Side-chain substitutions in a minibinder against a dioxygenase ferredoxin

The target is the ferredoxin component of 3-phenylpropionate/trans-cinnamate dioxygenase from Marinagarivorans.

Target sequence: MAFYALAKTNELTEGFKRSIKLPSIAVLIFVHENELYIIEDRCPHMDIPLVTGTLEASGDEGAIRCRAHGIAFNLATGKAEGMWADTLNCLNAFVPVYRDYTVGIDIDDADEDRE

Starting minibinder sequence: QNLLNRANRITATLLIRDERQADRLLRRVVRRAFRRRGLDALPDAERRVDRLVEEGRSQVINALRRAGAPVVFNFRIDFTDRGANGYRDVRLQQ

Here is the predicted structure of the unmutated complex.
Amino acid sequence: MAFYALAKTNELTEGFKRSIKLPSIAVLIFVHENELYIIEDRCPHMDIPLVTGTLEASGDEGAIRCRAHGIAFNLATGKAEGMWADTLNCLNAFVPVYRDYTVGIDIDDADEDRE
Amino acid sequence: QNLLNRANRITATLLIRDERQADRLLRRVVRRAFRRRGLDALPDAERRVDRLVEEGRSQVINALRRAGAPVVFNFRIDFTDRGANGYRDVRLQQ
């Protein structure tokens, strides 16, 4: 288990969005409608970075739309919207960890478990 | 498969600047969690939503006093089954 800092709390304003490359994955941290989200920066359809996508409302939930093929994913469930829900994997989401002035994630990397 | 068999744990992280915002954002997330579990149609759904919002609001107020604003508030609901309504007690965890 390793902690990766992604942002400082004073950076977290509406519209904040940042992609960070970690050793095994890229993560996208962003603020949408006063909620912080951390997901893998990879669209389940064709692995296109989601950082280039568009944040949208989805009822009282949010969605992120991949730029390449216009597939939207619900931010509360991670599921693709519409007919794609049965075909595509969900977004890979992470629980934010608050630590002093930083927000990040804990990742259980199998290579790091050897410690 | 019915909505009552969805995941037992729902999480959200809220960026909260004051007590009024806390009520609005907590209520939004708790209602969303109940809807995703299909629990919003049950007779006591709003009573349970109100209880969870009040519990969460108390935790947020304490965090605002301790750390100042804005607060990054990790919000977790664990769903449990209980009684004739087919779900367990729901509680907040930070």
């Amino acid at each position: 288990m390793a902690f990766y800092a992604l942002a400082k709390t004073n950076e977290l304003t509406e519209g904040f969005k940042r992609s960070i490359k970690l050793p095994s994955i890229a993560v996208l941290i962003f603020v949408h409608e006063n909620e912080l989200y951390i997901i893998e920066d990879r669209c389940p359809h064709m692995d296109i970075p989601l950082v280039t996508g568009t944040l949208e409302a989805s009822g009282d939930e949010g969605a992120i739309r991949c730029r390449a093929h216009g597939i939207a994913f619900n931010l509360a469930t991670g599921k693709a919207e519409g007919m794609w829900a049965d075909t595509l994997n969900c977004l890979n989401a992470f629980v934010p960890v608050y630590r002093d002035y930083t927000v990040g994630i804990d990742i259980d990397d199998a290579d790091e478990d050897r410690e | 498969q019915n909505l009552l068999n969805r995941a037992n744990r729902i999480t959200a992280t809220l960026l909260i600047r004051d007590e009024r915002q806390a009520d609005r954002l907590l209520r939004r997330v708790v209602r969303r969690a109940f809807r995703r579990r299909g629990l919003d149609a049950l007779p006591d759904a709003e009573r349970r939503v109100d209880r969870l919002v009040e519990e969460g609001r108390s935790q947020v107020i304490n965090a605002l006093r301790r750390a100042g604003a804005p607060v990054v508030f990790n919000f977790r609901i664990d769903f449990t089954d209980r009684g004739a309504n087919g779900y367990r007690d729901v509680r907040l965890q930070q």

All structures and effects on binding described here are computational predictions, not measurements.

Mutant 1. Asn74→Thr, in the binder's second strand, is expected to enhance affinity. Asn74 hydrogen-bonds to the backbone of target Pro96, whereas Thr74 has no persistent partner. Elsewhere, binder Asn2 gains a hydrogen bond to the backbone of target Leu91, and binder Leu4 settles against target Ala93. Threonine suits β-strands, so the benefit may come indirectly from how the binder is seated. This mutant becomes the working design.

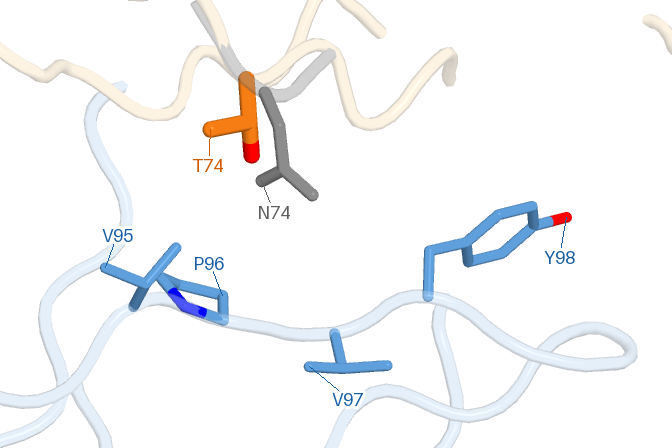
Asn74→Thr near target Val95, Pro96, Val97 and Tyr98, with the old side chain in gray, the new one in orange and target residues in blue. Here and below, any dashes link polar atoms that lie close in one sampled model; the text counts only contacts that most of the models share.

Mutant 2. With Val72→Leu, in the same strand, the modelled interface improves. Valine touches only target Tyr98, while the longer leucine also reaches target Leu12, probably covering this nonpolar patch more fully. Binder Thr74 now hydrogen-bonds to Tyr98. Binder Leu15 shifts from target Val31 toward target Thr13 and Asn34, and binder Arg28 stops packing against target Glu33. The working design now carries both Thr74 and Leu72.

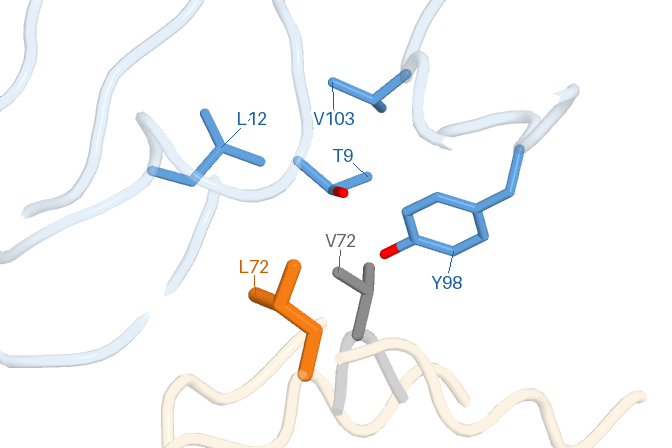
Val72→Leu with target Thr9, Leu12, Tyr98 and Val103.

Mutant 3. Leu15→Phe, in the binder's first strand, ranks far worse than the working design. Both residues lie against target Asn34 and hydrogen-bond to it through their backbone, but phenylalanine exchanges contact with target Thr13 for contact with target Leu12. That modest change does not explain so large a penalty, although the rigid ring may fit poorly where the two backbones pair. Leu15 is retained.

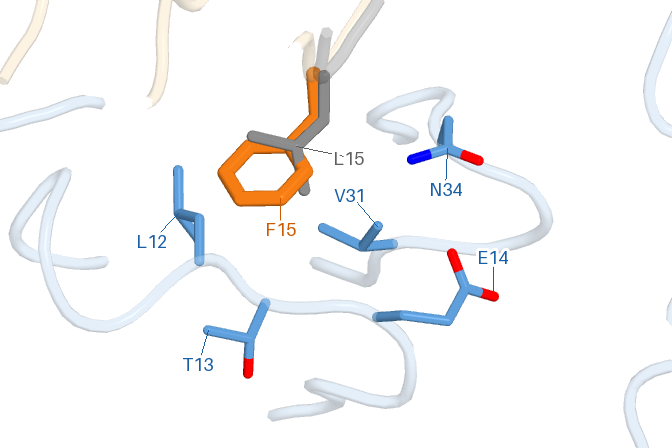
Leu15→Phe with target Leu12, Thr13, Glu14, Val31 and Asn34.

Mutant 4. Leu72→Ile is expected to reduce affinity. Isoleucine keeps the second strand in contact with target Leu12 and Tyr98 and adds target Thr9, while binder Leu15 regains target Val31. However, the hydrogen bond from binder Thr74 to Tyr98 disappears. Branching close to the backbone, as in the original valine, may seat the strand less well despite the added contacts. Leu72 stays.

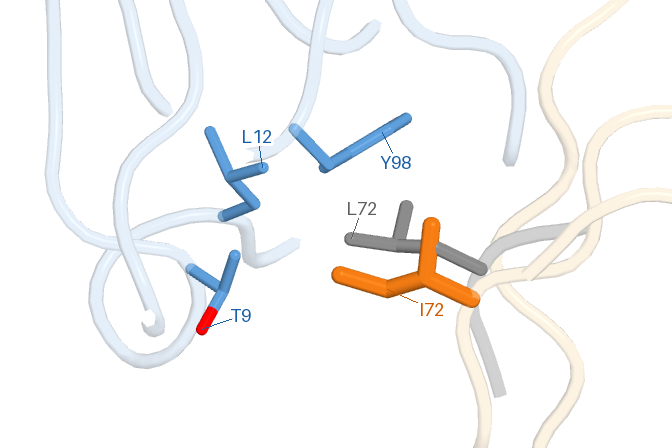
Leu72→Ile with target Thr9, Leu12 and Tyr98.

Mutant 5. Arg35→His, in the binder's first helix, is predicted to be harmful. Arginine forms a salt bridge with target Asp60, whereas histidine makes no lasting contact with the target. Being shorter and mostly uncharged at neutral pH, histidine probably offers neither the reach nor the charge that this acidic loop favors. The working design keeps Arg35.

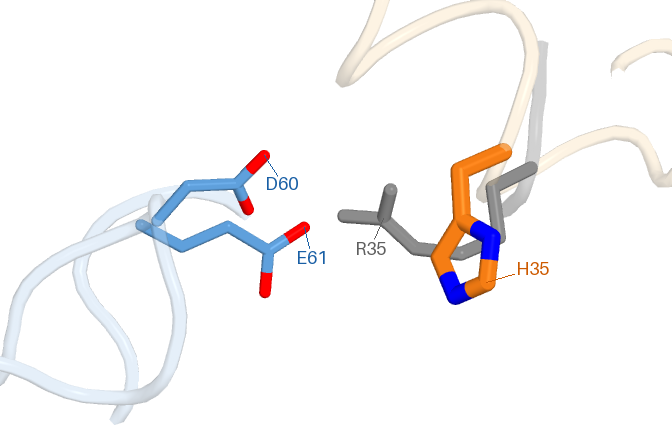
Arg35→His beside target Asp60 and Glu61.

Mutant 6. On introducing Leu72→Lys, the modelled interface deteriorates sharply. Lysine leaves target Leu12 and Tyr98 to lie against target Thr9 and hydrogen-bond to its backbone. The bond between binder Thr74 and Tyr98 is also lost. Binder Gln21 gains a hydrogen bond to target Asn34 and binder Leu15 touches target Val31, but these gains apparently cannot make up for vacating the nonpolar patch. The substitution is not kept.

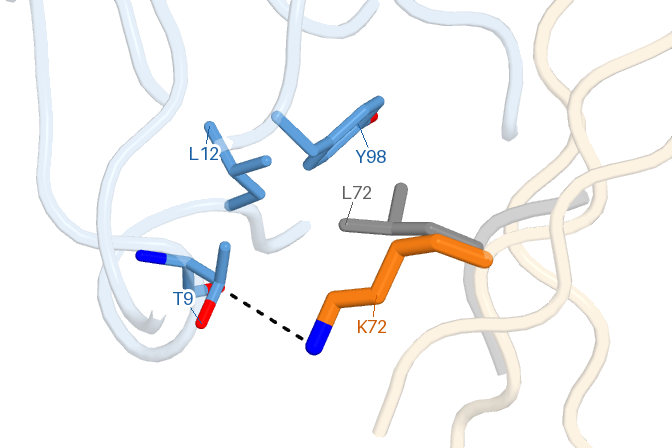
Leu72→Lys with target Thr9, Leu12 and Tyr98.

Mutant 7. Arg32→Lys, in the first helix, is expected to reduce affinity greatly. Lysine preserves the salt bridge to target Glu35 and the packing against target Glu61, but no longer touches target Ala76. Binder Leu3 also loses target Val95. Positive charge alone thus seems insufficient, and the longer reach and broad, flat guanidinium group of arginine may be what fits this site. Arg32 remains.

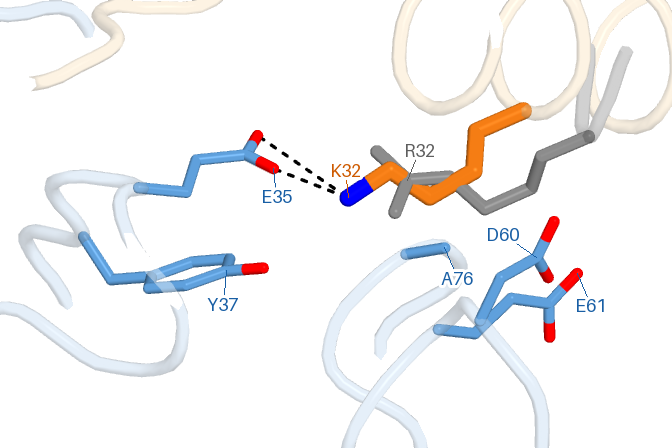
Arg32→Lys among target Glu35, Tyr37, Asp60, Glu61 and Ala76.

Mutant 8. Thr11→Lys, in the first strand, ranks worse. Threonine and lysine both rest against target Val95, so the contacts do not account for the difference. One possibility is that a flexible, charged side chain supports the strand less well than a compact, β-branched one. Thr11 is kept.

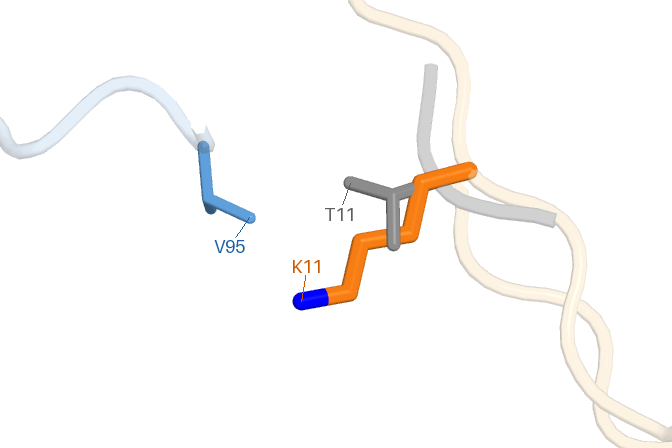
Thr11→Lys beside target Val95.

Mutant 9. Arg35→Glu is predicted to be very harmful. The salt bridge from the first helix to target Asp60 gives way to a negative charge close to that same aspartate. Histidine at this position only removes the attraction, whereas glutamate presumably adds repulsion, which fits the larger penalty. The working design is unchanged.

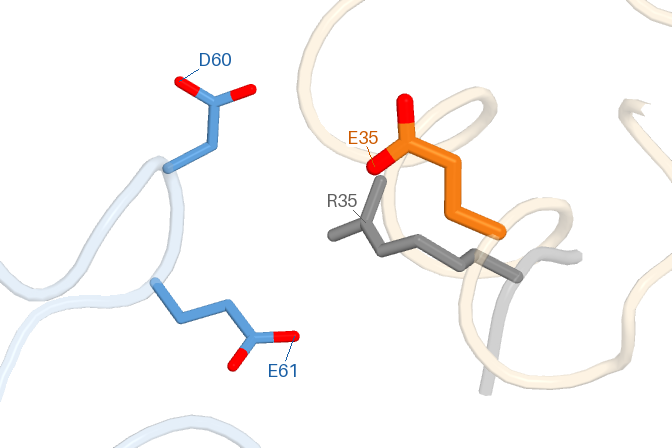
Arg35→Glu beside target Asp60 and Glu61.

Mutant 10. Leu72→His is predicted to be harmless, ranking about level with the working design. Histidine maintains contact with target Leu12 and Tyr98, adds target Thr9, and forms its own hydrogen bond to Tyr98 as the one from binder Thr74 is lost. Binder Thr13 also meets Tyr98, while binder Leu15 trades packing on target Thr13 and Asn34 for target Val31. A polar ring seems acceptable here when it both covers the patch and bonds to the tyrosine. With no clear gain, Leu72 stays.

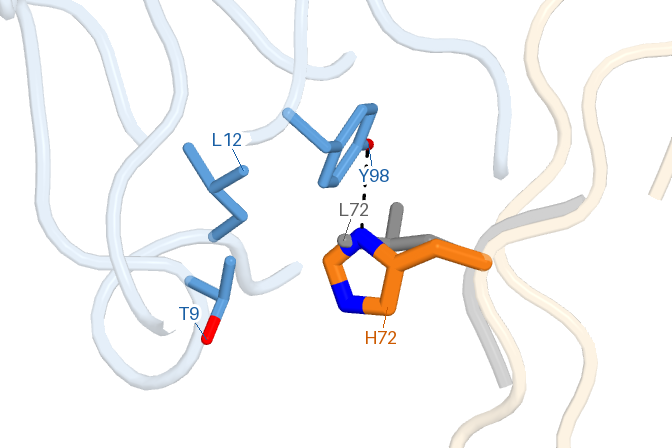
Leu72→His with target Thr9, Leu12 and Tyr98.

Mutant 11. With Gln21→Ser, in the first helix, the modelled interface deteriorates. Glutamine only grazes target Asn34, and the shorter serine has no stable contact. So marginal a loss explains little, although serine's lower helix propensity could contribute. Gln21 is retained.

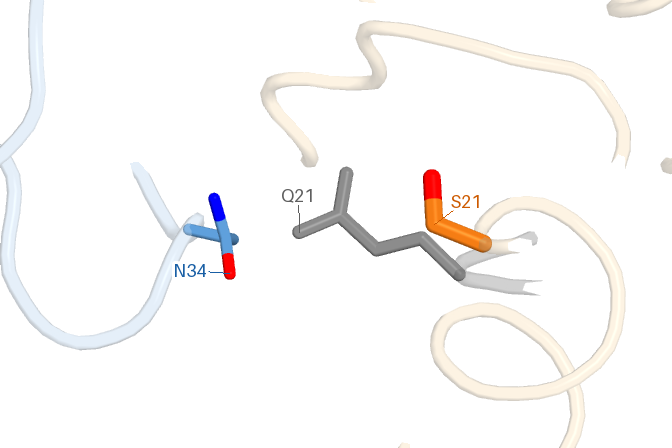
Gln21→Ser near target Asn34.

Mutant 12. Asn2→Ile, in the binder's N-terminal loop, is expected to reduce affinity. Asparagine hydrogen-bonds to the backbone of target Leu91, which an isoleucine side chain cannot do. Ile2 instead lies against target Val95, and binder Leu3 loses its contact with that valine. The mutant therefore appears to give up a polar anchor merely to exchange one nonpolar contact for another. Asn2 stays.

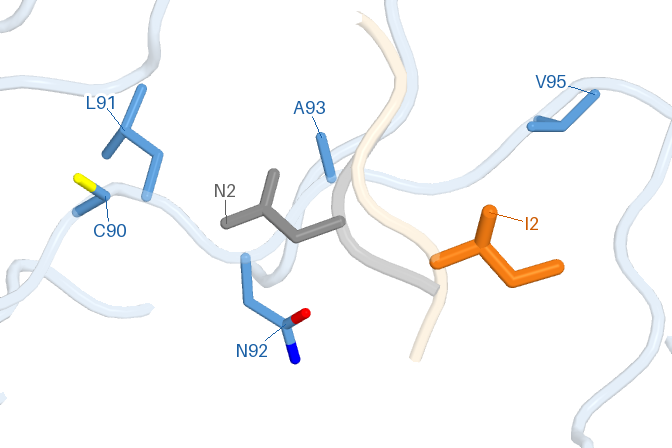
Asn2→Ile with target Cys90, Leu91, Asn92, Ala93 and Val95.

Mutant 13. Arg32→Tyr ranks far worse. Arginine links the first helix to target Glu35, Glu61 and Ala76, but the tyrosine mutant cannot be placed reliably on the target, so no new contacts can be assigned. A bulky, neutral ring cannot form the salt bridge and is plausibly a poor match for these acidic surroundings. The substitution is dropped.

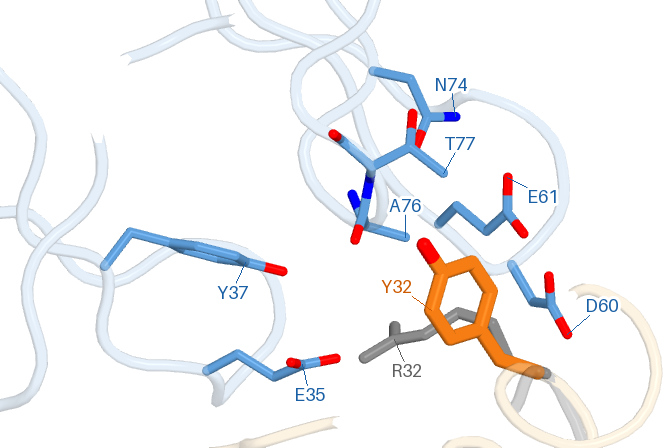
Arg32→Tyr, with the mutant overlaid on the earlier design's pose, among target Glu35, Tyr37, Asp60, Glu61, Asn74, Ala76 and Thr77.

Mutant 14. Leu72→Gly is expected to reduce affinity substantially. With no side chain, the position loses target Leu12 and Tyr98, and the hydrogen bond from binder Thr74 to Tyr98 goes too. Binder Leu15 moves from target Thr13 to Val31. As with lysine, leaving the patch uncovered is the likely cost, and glycine may also loosen the strand. Leu72 is kept.

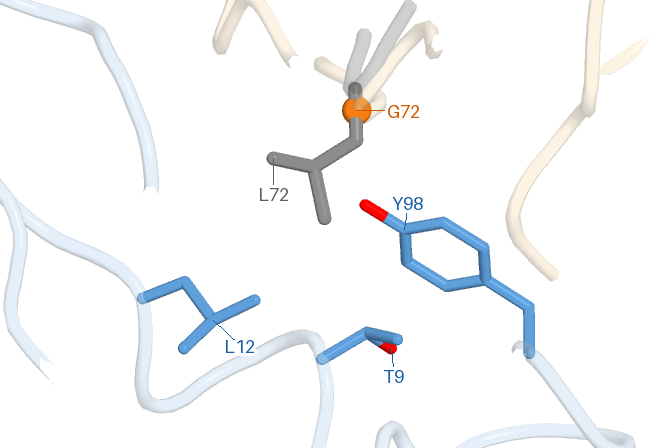
Leu72→Gly with target Thr9, Leu12 and Tyr98.

Mutant 15. Gln94→Phe, at the binder's C-terminus, is predicted to be harmful. Glutamine just brushes target Thr9, and phenylalanine finds no regular partner. The ring adds hydrophobic surface without any evident packing in return, but the contacts give no firm reason for the decline. Gln94 remains.

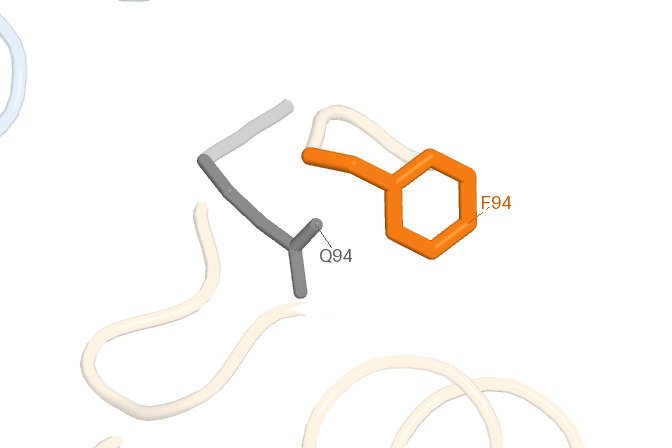
Gln94→Phe, with the previous binder overlaid on the new pose and no target residue near enough to be drawn.

Mutant 16. With Leu14→Phe, in the first strand, the modelled interface deteriorates markedly. Phenylalanine lies against target Glu35 as leucine does, but neighboring binder Leu15 loses its packing against target Asn34. Position 14 sits between binder Thr13 and Leu15, whose backbones bond to the target, so a larger side chain may disturb that pairing. Leu14 is retained.

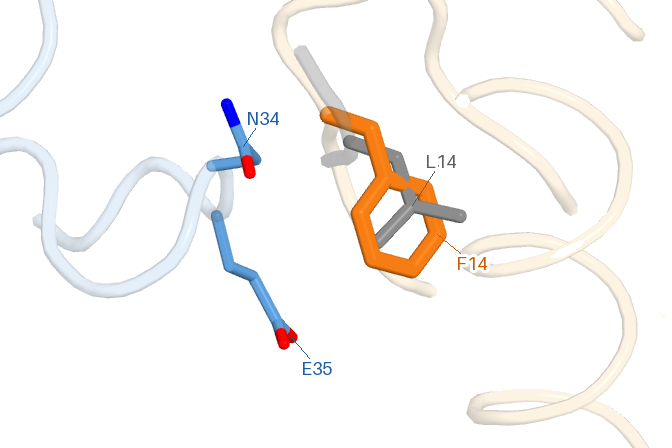
Leu14→Phe with target Asn34 and Glu35.

Mutant 17. Arg32→Val is predicted to be strongly harmful. The binder adopts a different pose, in which Val32 lies against target Ala93, Phe94 and Val95, in place of arginine's partners Glu35, Glu61 and Ala76. These nonpolar contacts belong to the altered arrangement and do not show that valine suits the original site. Together with lysine and tyrosine, this result suggests that the site needs both the charge and the shape of arginine, which stays.

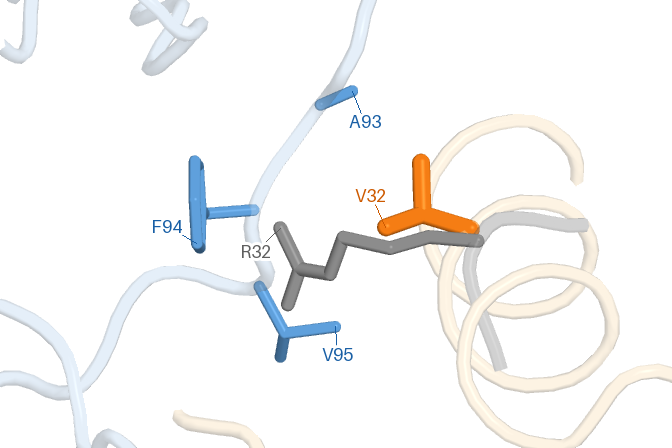
Arg32→Val, with the previous binder overlaid on the new pose, beside target Ala93, Phe94 and Val95.

Mutant 18. Leu14→Lys ranks far worse. Leucine rests against target Glu35, and a lysine might seem a natural partner for that acid, yet the mutant yields no dependable binding pose. Glu35 already pairs with binder Arg28 and Arg32, so a further positive charge may crowd them while sacrificing leucine's compact packing. The working design keeps Leu14.

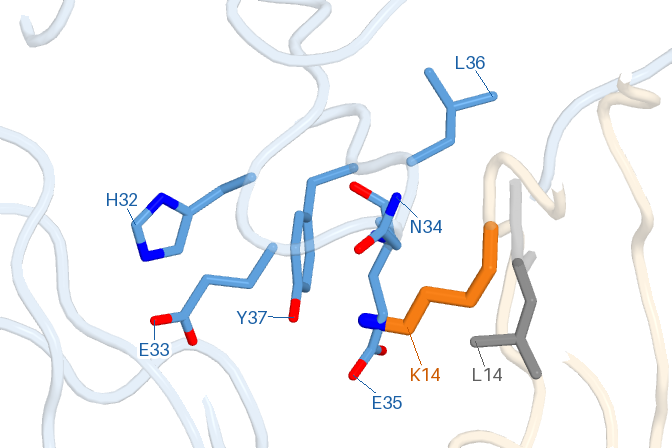
Leu14→Lys, with the mutant overlaid on the earlier design's pose, along target His32 to Tyr37.

Mutant 19. Leu14→Arg is expected to reduce affinity severely. Here too, leucine's contact with target Glu35 gives way to a complex too uncertain to interpret. Since the neutral phenylalanine also fares badly, charge is unlikely to be the whole explanation, and the position probably favors a nonpolar side chain of leucine's size and shape. The substitution is not adopted.

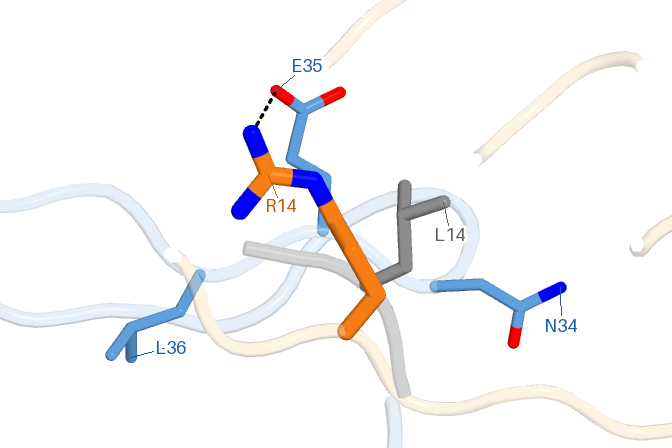
Leu14→Arg with target Asn34, Glu35 and Leu36.

The best design overall is mutant 2, which combines Asn74→Thr with Val72→Leu. It ranks far better than the starting design, and its interface is predicted with confidence.

Final minibinder sequence: QNLLNRANRITATLLIRDERQADRLLRRVVRRAFRRRGLDALPDAERRVDRLVEEGRSQVINALRRAGAPVLFTFRIDFTDRGANGYRDVRLQQ

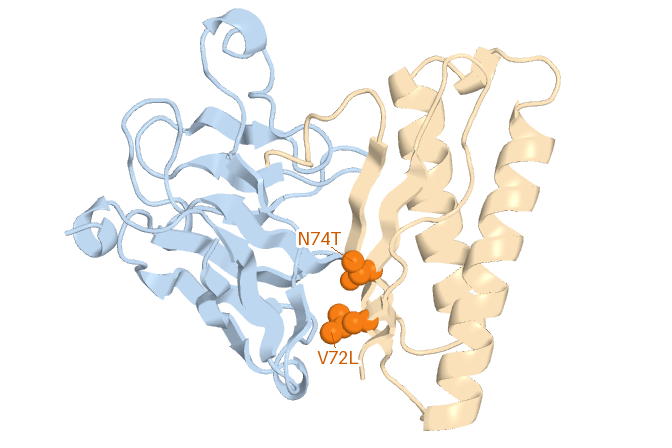
The final complex, with the target in pale blue, the binder in pale orange and the side chains that differ from the start as orange spheres.

Against this target, the predictions favor a binder strand that pairs backbone to backbone, with binder Thr13 bonded to target Leu36 and binder Leu15 to target Asn34. Leucine is preferred at binder positions 14 and 15. Phenylalanine at either is best avoided, as is a positive charge at 14, despite the nearby target Glu35.

The target's acidic residues favor arginines on the binder's first helix. Arg28 and Arg32 pair with target Glu35, Arg35 with target Asp60, and Arg36 with target Glu61. Of these, only positions 32 and 35 are tested. Even lysine is a poor replacement at 32, while at 35 losing the charge is unfavorable and reversing it is more so.

At target Leu12 and Tyr98, the predictions favor a binder residue 72 that covers both, alongside a hydrogen bond to the tyrosine. Leucine achieves this together with Thr74, and histidine does about as well by making the bond itself. Valine and isoleucine are less suitable, and lysine and glycine much less so.

At the margins, the predictions favor keeping binder Asn2 for its bond to the backbone of target Leu91, Thr11 against target Val95, and the glutamines at 21 and 94. Hydrophobic substitutions at either end of the binder bring no predicted benefit.